Nanobody substitutions against a gamma-butyrobetaine hydroxylase-like domain

A tyrosine stands out among the small and aliphatic side chains on the strands of this site. It belongs to the target, the gamma-butyrobetaine hydroxylase-like N-terminal domain-containing protein of Methylacidiphilum caldifontis. Every structure and binding effect here is computed, not measured.

Target: MIFPRHVDIVGHYLAIQWNDQSESLILLEKLRKNCPCALCQGESTILTQKKAPSLSYSPQSMELKETRIVGSYGLQCFWADGHQTGIYPFSLLYELGKENS

Starting nanobody: QVQLQESGGGLVQAGGSLRLSCAASGTISSLLMDGWYRQAPGKEREFVAAIYREGVTDYADSVKGRFTISRDNAKNTVYLQMNSLKPEDTAVYYCAVTDFSFSRFKPSTYWGQGTQVTVSS

Predicted starting complex, target first:
Amino acid sequence: MIFPRHVDIVGHYLAIQWNDQSESLILLEKLRKNCPCALCQGESTILTQKKAPSLSYSPQSMELKETRIVGSYGLQCFWADGHQTGIYPFSLLYELGKENS
Amino acid sequence: QVQLQESGGGLVQAGGSLRLSCAASGTISSLLMDGWYRQAPGKEREFVAAIYREGVTDYADSVKGRFTISRDNAKNTVYLQMNSLKPEDTAVYYCAVTDFSFSRFKPSTYWGQGTQVTVSS
Repeated sequence: MIFPRHVDIVGHYLAIQWNDQSESLILLEKLRKNCPCALCQGESTILTQKKAPSLSYSPQSMELKETRIVGSYGLQCFWADGHQTGIYPFSLLYELGKENS
Repeated sequence: QVQLQESGGGLVQAGGSLRLSCAASGTISSLLMDGWYRQAPGKEREFVAAIYREGVTDYADSVKGRFTISRDNAKNTVYLQMNSLKPEDTAVYYCAVTDFSFSRFKPSTYWGQGTQVTVSS
């Protein structure tokens, strides 16, 4: 099972060192745009298969104030705009930290 | 240790263009950001533009649409293309690089010495 050994907020990045000794730097904009909570996922209904992202973000919505490990599976992120409903499974964070491009 | 060398500053007429360059040398562990800042006489240093390791860019409102930041990874060089220059853009321009060390779990920011940009009316 993948899980974080170290997590910290570094400027505009979330830095994670994983139990397999791999390392991730996830841009906070990317993290926010991939928030898995129901409110953020409302833009991905079955009627929006081609819809461009329409969410309006502020600088505060991209400023991460705090993270908290939840159970044994996820990381809750607390944003400066007050958004805190996103609990990111560790597998999601691991995949976000891998560059495919 | 990272060393930064800015170039491309100078005197230009209002409405003109300049291209600033910032060449980085030395050891970079995990680059987080390249940025440009400026400081006019008697004012605090202010953010101008940034480019992140993923290529995402950010700009101060005062320069958006007129300035473009870009990076040549093969040359470890970041550029600031400045178009439609105004007298208010007169300042010393500094490049900055933020690097992150997983062994120390700490960021470090390095600054260039600055290049003067003067825009005459």

Numbering is sequential along each chain, with no antibody scheme. Each round modifies the baseline, the best design so far. Substitutions are always in the binder, and the residues they touch are the target's.

1. Q: Phe102 in CDR3 packs on the target's Glu23 and Leu25. What does Phe102Leu do? A: Predicted binding is reduced. The variant has no reliable pose, but leucine may cover this patch less well than a flat ring.

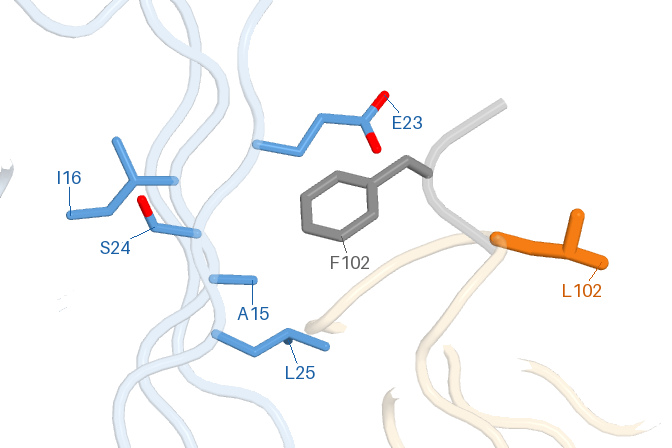
Phe102Leu laid onto the earlier pose near Glu23 and Leu25, with the old side chain gray, the new one orange and target residues blue. The close-ups each come from a single predicted structure, whose polar contacts are dashed; some don't hold up in repeat predictions, and the text doesn't count them.

2. Q: In CDR1, Ser30 grazes Leu25, while Leu32 packs on Val10, Tyr13 and Leu25 and forms a backbone hydrogen bond with Tyr13. How does Ser30Thr + Leu32Arg fare? A: It is expected to reduce affinity, and its placement is uncertain. A charge among nonpolar side chains is a plausible cause, though neither substitution is tested alone.

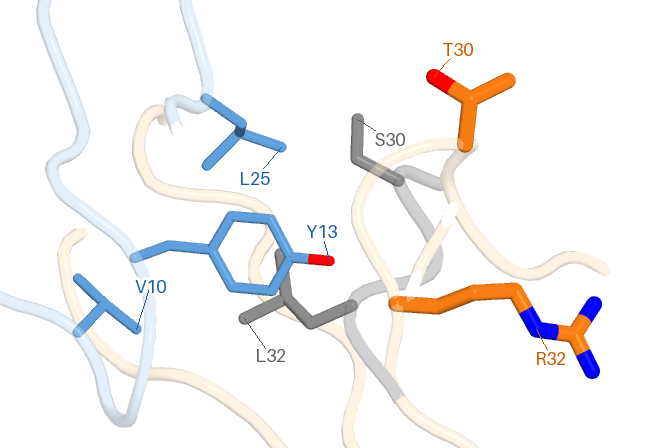
Ser30Thr + Leu32Arg laid onto the earlier pose by Val10, Tyr13 and Leu25.

3. Q: Pro107 in CDR3 rests on Val10. What follows from Pro107His? A: It is predicted to be harmful. No dependable pose emerges, so contacts cannot explain why.

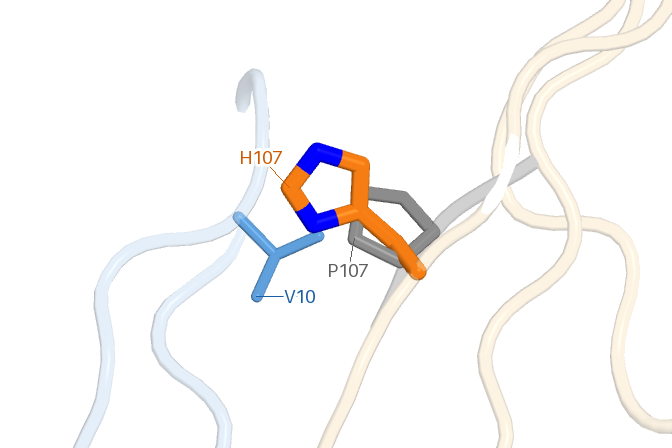
Pro107His beside the target's Val10.

4. Q: Arg53 in CDR2 packs on Tyr13 and Leu25, with a backbone hydrogen bond to Tyr13, and Pro107 touches Val10. What about Arg53Glu + Pro107Glu? A: Predicted binding is essentially unchanged, and the baseline stays. Glu53 packs on Tyr13, Leu27 and Asn100 and hydrogen-bonds to Asn100 and the Leu27 backbone; Glu107 still touches Val10. The binder's Glu54 trades its hydrogen bond to Tyr13 for a salt bridge with Lys30. Gains and losses may cancel.

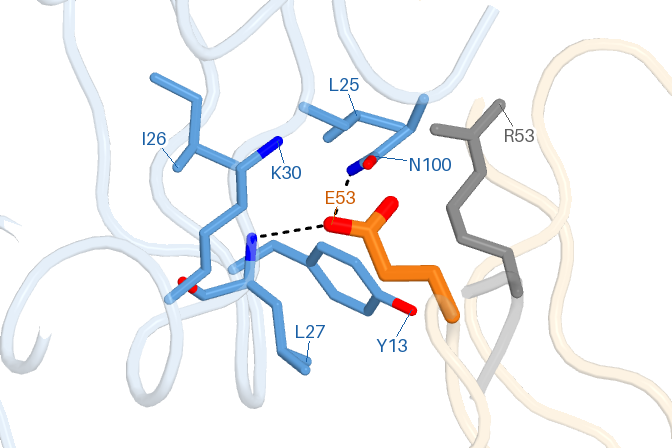
Arg53Glu near the target's Tyr13, Leu27, Lys30 and Asn100.

5. Q: With Arg53 still against Tyr13 and Leu25, what does Arg53Tyr do? A: The model expects lower affinity and cannot place the binder confidently. A rigid ring may fit here less easily than a flexible chain.

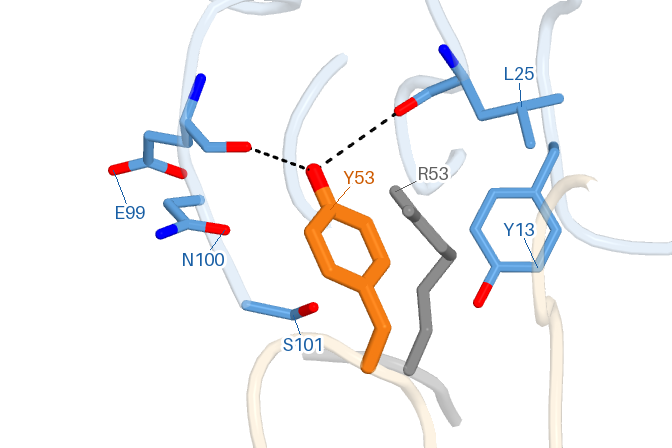
Arg53Tyr near the target's Tyr13, Leu25 and Glu99.

6. Q: Ser30 grazes Leu25, Pro107 touches Val10, and Phe105 in CDR3 packs on His6, Val7, Asp8 and Ala15. What comes of Ser30Arg + Phe105Arg + Pro107His? A: Predicted binding is improved, making this the baseline. Arg30 forms a salt bridge with Glu23 and packs on Leu25. Arg105 pairs with Asp8, and both packs on and hydrogen-bonds to His6. His107 keeps the Val10 contact, and the binder's Phe102 gains Ile16. Charge pairing probably helps, since Pro107His alone was unfavorable, but neither arginine can be credited individually.

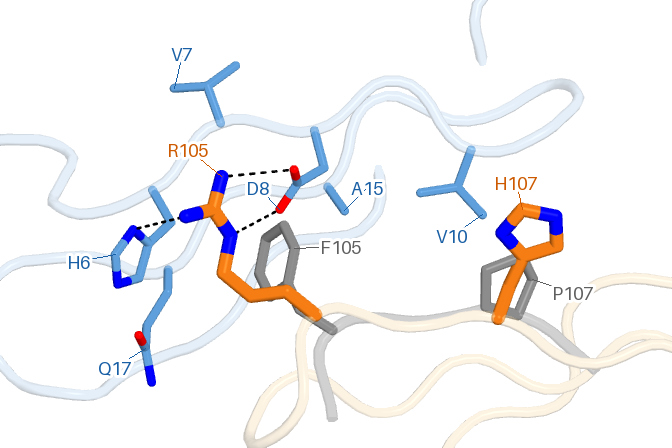
Phe105Arg + Pro107His with the target's His6, Asp8 and Val10.

7. Q: Arg30 pairs with Glu23, Leu32 sits on Val10, Tyr13 and Leu25, and Glu54 in CDR2 hydrogen-bonds to Tyr13. How does Arg30Asn + Leu32Ile + Glu54Asp compare? A: Predicted binding is greatly reduced, with no trustworthy pose. Lost charge, altered branching and shorter reach could each contribute.

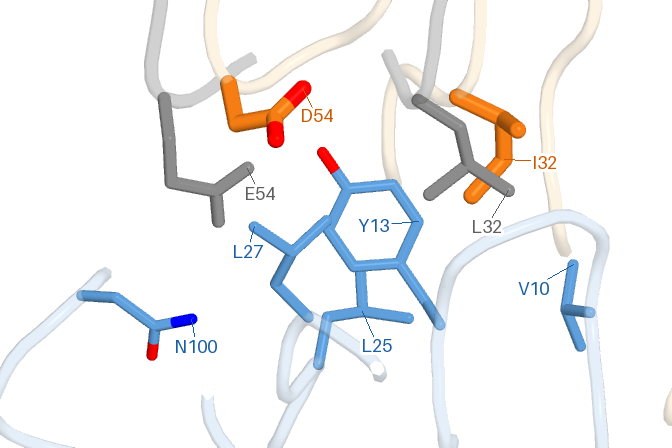
Leu32Ile + Glu54Asp near the target's Val10, Tyr13 and Leu25.

8. Q: Arg105 engages His6 and Asp8. What is the effect of Arg105Tyr? A: It is predicted to be very harmful. The pose is unresolved, but tyrosine cannot form a salt bridge with Asp8, which suggests that the charge matters.

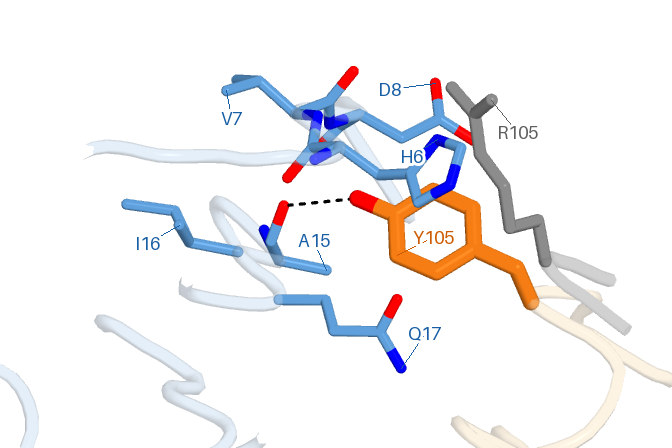
Arg105Tyr near the target's His6 and Asp8.

9. Q: Arg53 lies on Tyr13 and Leu25, Phe102 on Ala15, Ile16, Glu23 and Leu25, and Arg105 on His6 and Asp8. What does Arg53Gly + Phe102Ile + Arg105Met do? A: Expected affinity drops sharply, and no firm pose is found. A packing side chain, a ring and a salt bridge go together, so their shares are unknown.

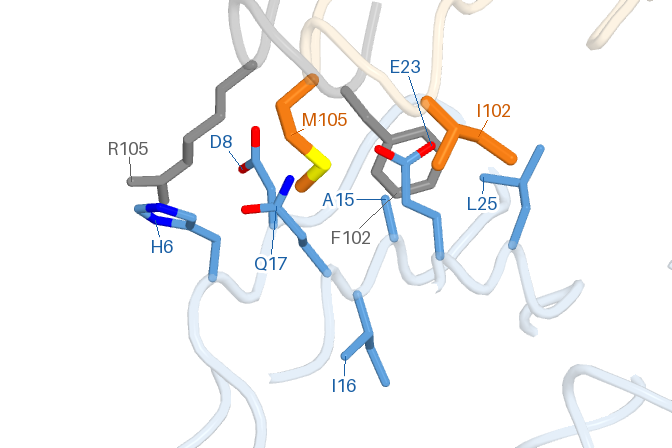
Phe102Ile + Arg105Met near the target's Asp8, Ala15, Glu23 and Leu25.

10. Q: Val56 in CDR2 just brushes Leu27, and Phe102 covers the patch from Ala15 to Leu25. What about Val56Trp + Phe102His? A: Predicted binding is strongly reduced, and the placement is doubtful. Tryptophan may crowd the edge, or histidine may be too polar for the patch.

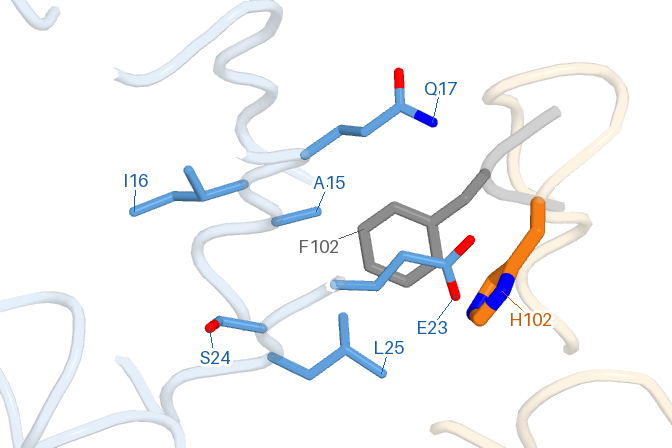
Val56Trp + Phe102His laid onto the earlier pose, showing position 102 near Ala15, Ile16 and Leu25.

11. Q: Leu32 and Phe102 both touch Leu25, the former alongside Tyr13 and the latter alongside Ala15. How does Leu32Ile + Phe102Val fare? A: The pair is expected to reduce affinity greatly, leaving no convincing pose. Both positions stay hydrophobic, so shape and size probably count too.

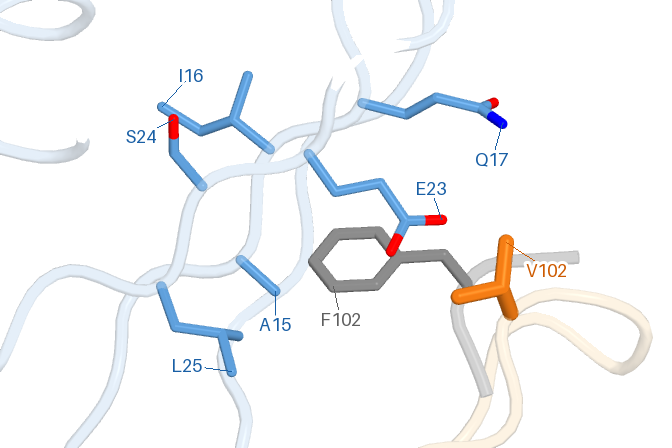
Phe102Val near the target's Ala15, Ile16, Glu23 and Leu25.

12. Q: Met33 in CDR1 has no lasting contact with the target. What does Met33Ser do? A: It is predicted to be helpful and joins the baseline. Ser33 makes no steady contact either, and the binder's Glu54 stops packing on Tyr13. These contacts do not explain the gain.

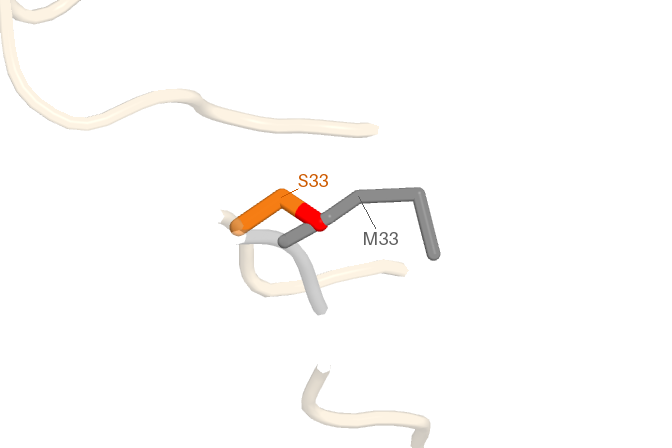
Met33Ser, with no target residue close enough to draw.

13. Q: Glu54 now pairs with the target's Lys30, Phe100 in CDR3 packs on Val10 and Ala15, and Phe102 lies over Ala15, Ile16, Glu23 and Leu25. What follows from Glu54Asp + Phe100Ser + Phe102Leu? A: Predicted binding falls steeply, and the binder cannot be reliably placed. Losing both rings likely removes much nonpolar packing, though Asp54 may contribute.

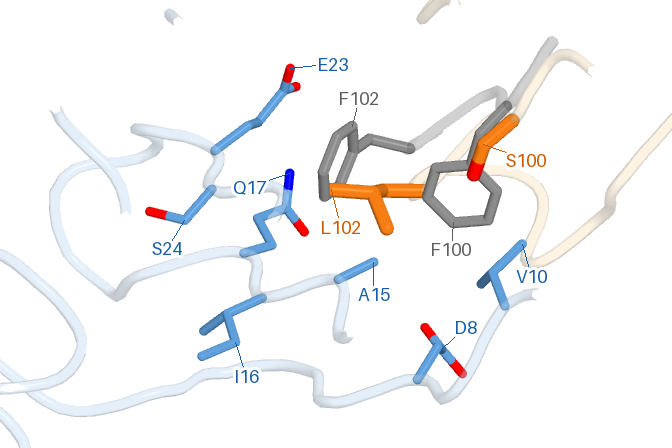
Phe100Ser + Phe102Leu laid onto the earlier pose near Val10, Ala15 and Glu23.

14. Q: Ser29 in CDR1 makes no steady target contact. What is the effect of Ser29Tyr? A: It is expected to enhance affinity greatly and is carried forward. Tyr29 also lacks a steady contact, while the binder's Glu54 packs on Tyr13 again. An indirect effect on loop shape is possible, but the contacts hardly account for so large a change.

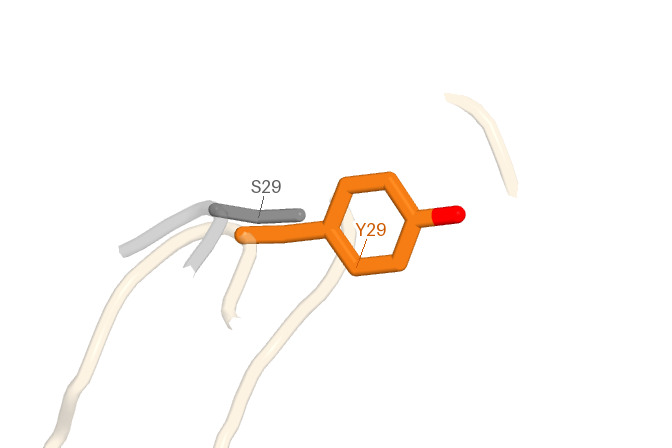
Ser29Tyr, with no target residue close enough to draw.

15. Q: Phe102 covers Ala15, Ile16, Glu23 and Leu25, and Arg105 engages His6 and Asp8. What does Phe102Leu + Arg105Lys do? A: Predicted binding is much reduced, without a credible pose. Phe102Leu was already unfavorable alone, so whether lysine can replace arginine remains open.

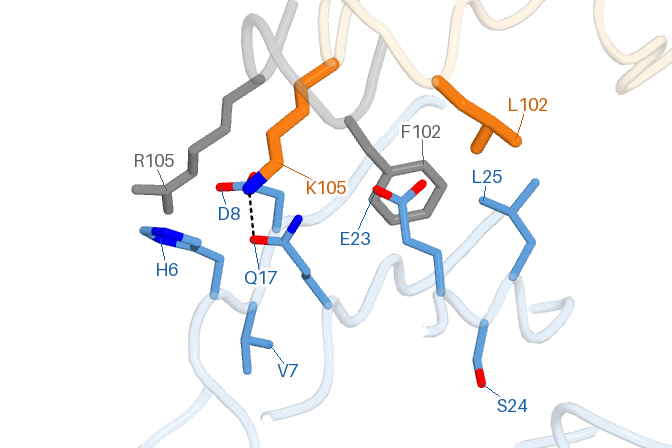
Phe102Leu + Arg105Lys near the target's His6, Asp8, Glu23 and Leu25.

16. Q: Glu54 now packs on and hydrogen-bonds to Tyr13 and Asn100, while Thr98 in CDR3 has no steady contact. How does Glu54Gln + Thr98Ser compare? A: Predicted binding is improved, and both enter the baseline. Gln54 packs on Glu99 instead, and Ser98 makes no lasting contact. Removing a negative charge near the target's Glu99 may help, though the two substitutions are not separated.

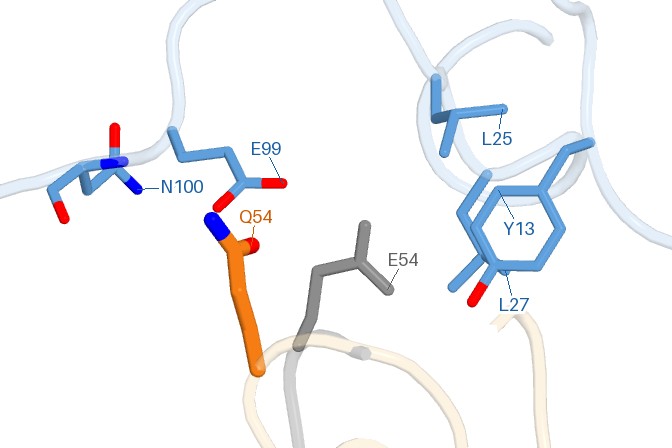
Glu54Gln near the target's Tyr13, Glu99 and Asn100.

17. Q: Phe100 packs on Asp8, Val10 and Ala15. What comes of Phe100Ile? A: It is predicted to be very harmful. Ile100 keeps Val10 and picks up Leu25 but loses Asp8 and Ala15. The broad ring probably spans these strands better than a branched chain.

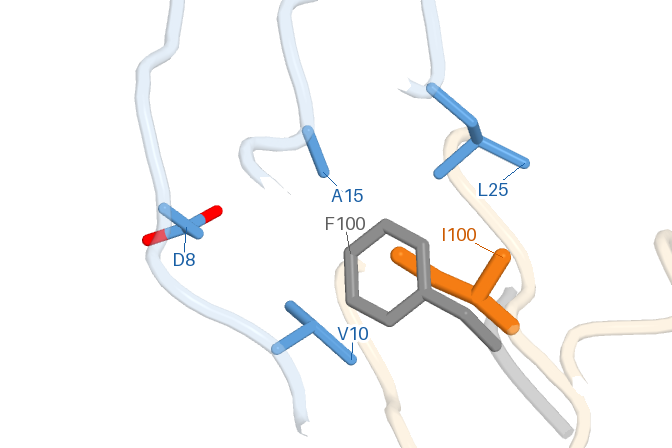
Phe100Ile with the target's Asp8, Val10, Ala15 and Leu25.

18. Q: Leu32 packs on Val10, Tyr13 and Leu25 and has a backbone hydrogen bond with Tyr13. What about Leu32Pro? A: A large loss of affinity is expected, and the pose is uncertain. Proline has less reach, lacks a backbone NH and restricts the loop, any of which could disturb these contacts.

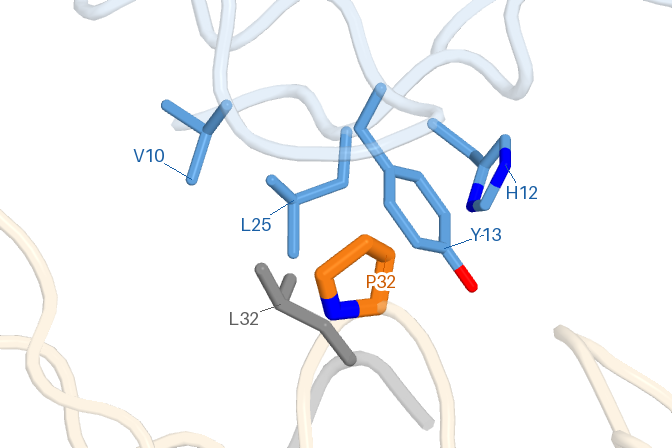
Leu32Pro laid onto the earlier pose by Val10, Tyr13 and Leu25.

19. Q: Arg30 pairs with Glu23, Arg105 with Asp8, and Arg53 now with Glu99. What does Arg30Thr + Arg53Gln + Arg105Leu do? A: Predicted binding is severely reduced, and no pose is well supported. Losing the partners of these acids is the likely cause, although their individual weights are unknown.

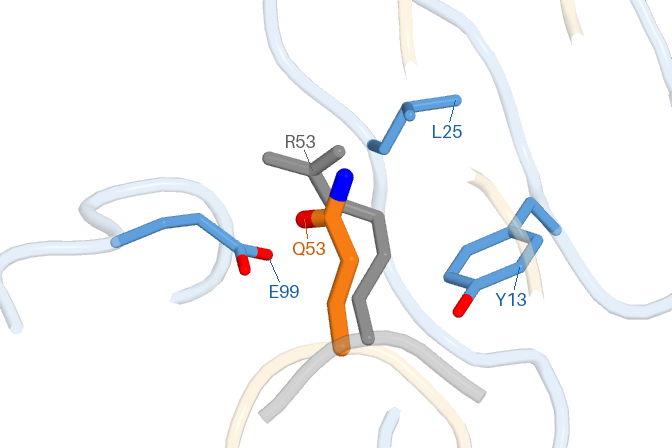
Arg53Gln near the target's Tyr13, Leu25 and Glu99.

The best design is the one from round 16, carrying Ser29Tyr + Ser30Arg + Met33Ser + Glu54Gln + Thr98Ser + Phe105Arg + Pro107His. Its predicted binding is far better than the starting nanobody's, and its interface is modelled with confidence.

Final nanobody: QVQLQESGGGLVQAGGSLRLSCAASGTIYRLLSDGWYRQAPGKEREFVAAIYRQGVTDYADSVKGRFTISRDNAKNTVYLQMNSLKPEDTAVYYCAVSDFSFSRRKHSTYWGQGTQVTVSS

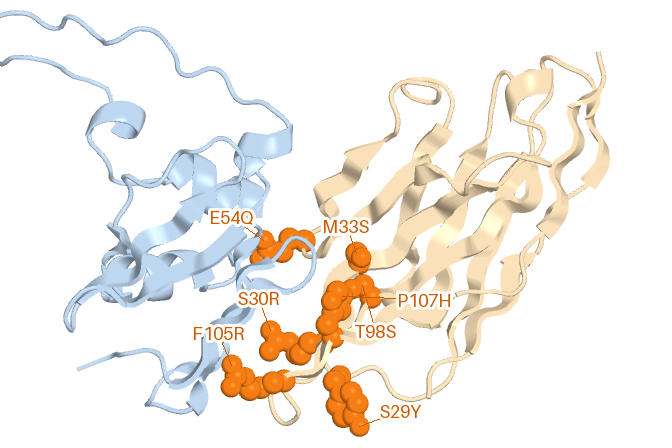
The final complex, with the target pale blue, the binder pale orange and side chains that differ from the start as orange spheres.

What does this target want? The predictions favor shape-matched hydrophobic packing over its Val10, Tyr13, Ala15 and Leu25, supplied by the binder's Leu32, Phe100 and Phe102. The binder's Tyr52 and Val56 extend that packing to Leu27, though their importance is not isolated.

Around this center, the predictions favor binder arginines facing target acids: Arg30 with Glu23, Arg105 with Asp8, and Arg53 with Glu99. Position 53 may be more flexible, since glutamate there, together with Glu107, is predicted to be harmless in an early baseline. The models also prefer Tyr29 and Ser33, despite their lack of steady contact, and Gln54 together with Ser98.

They argue against smaller aliphatic side chains at binder positions 100 and 102, proline at 32, tyrosine at 53 or 105, and stripping away the arginines together.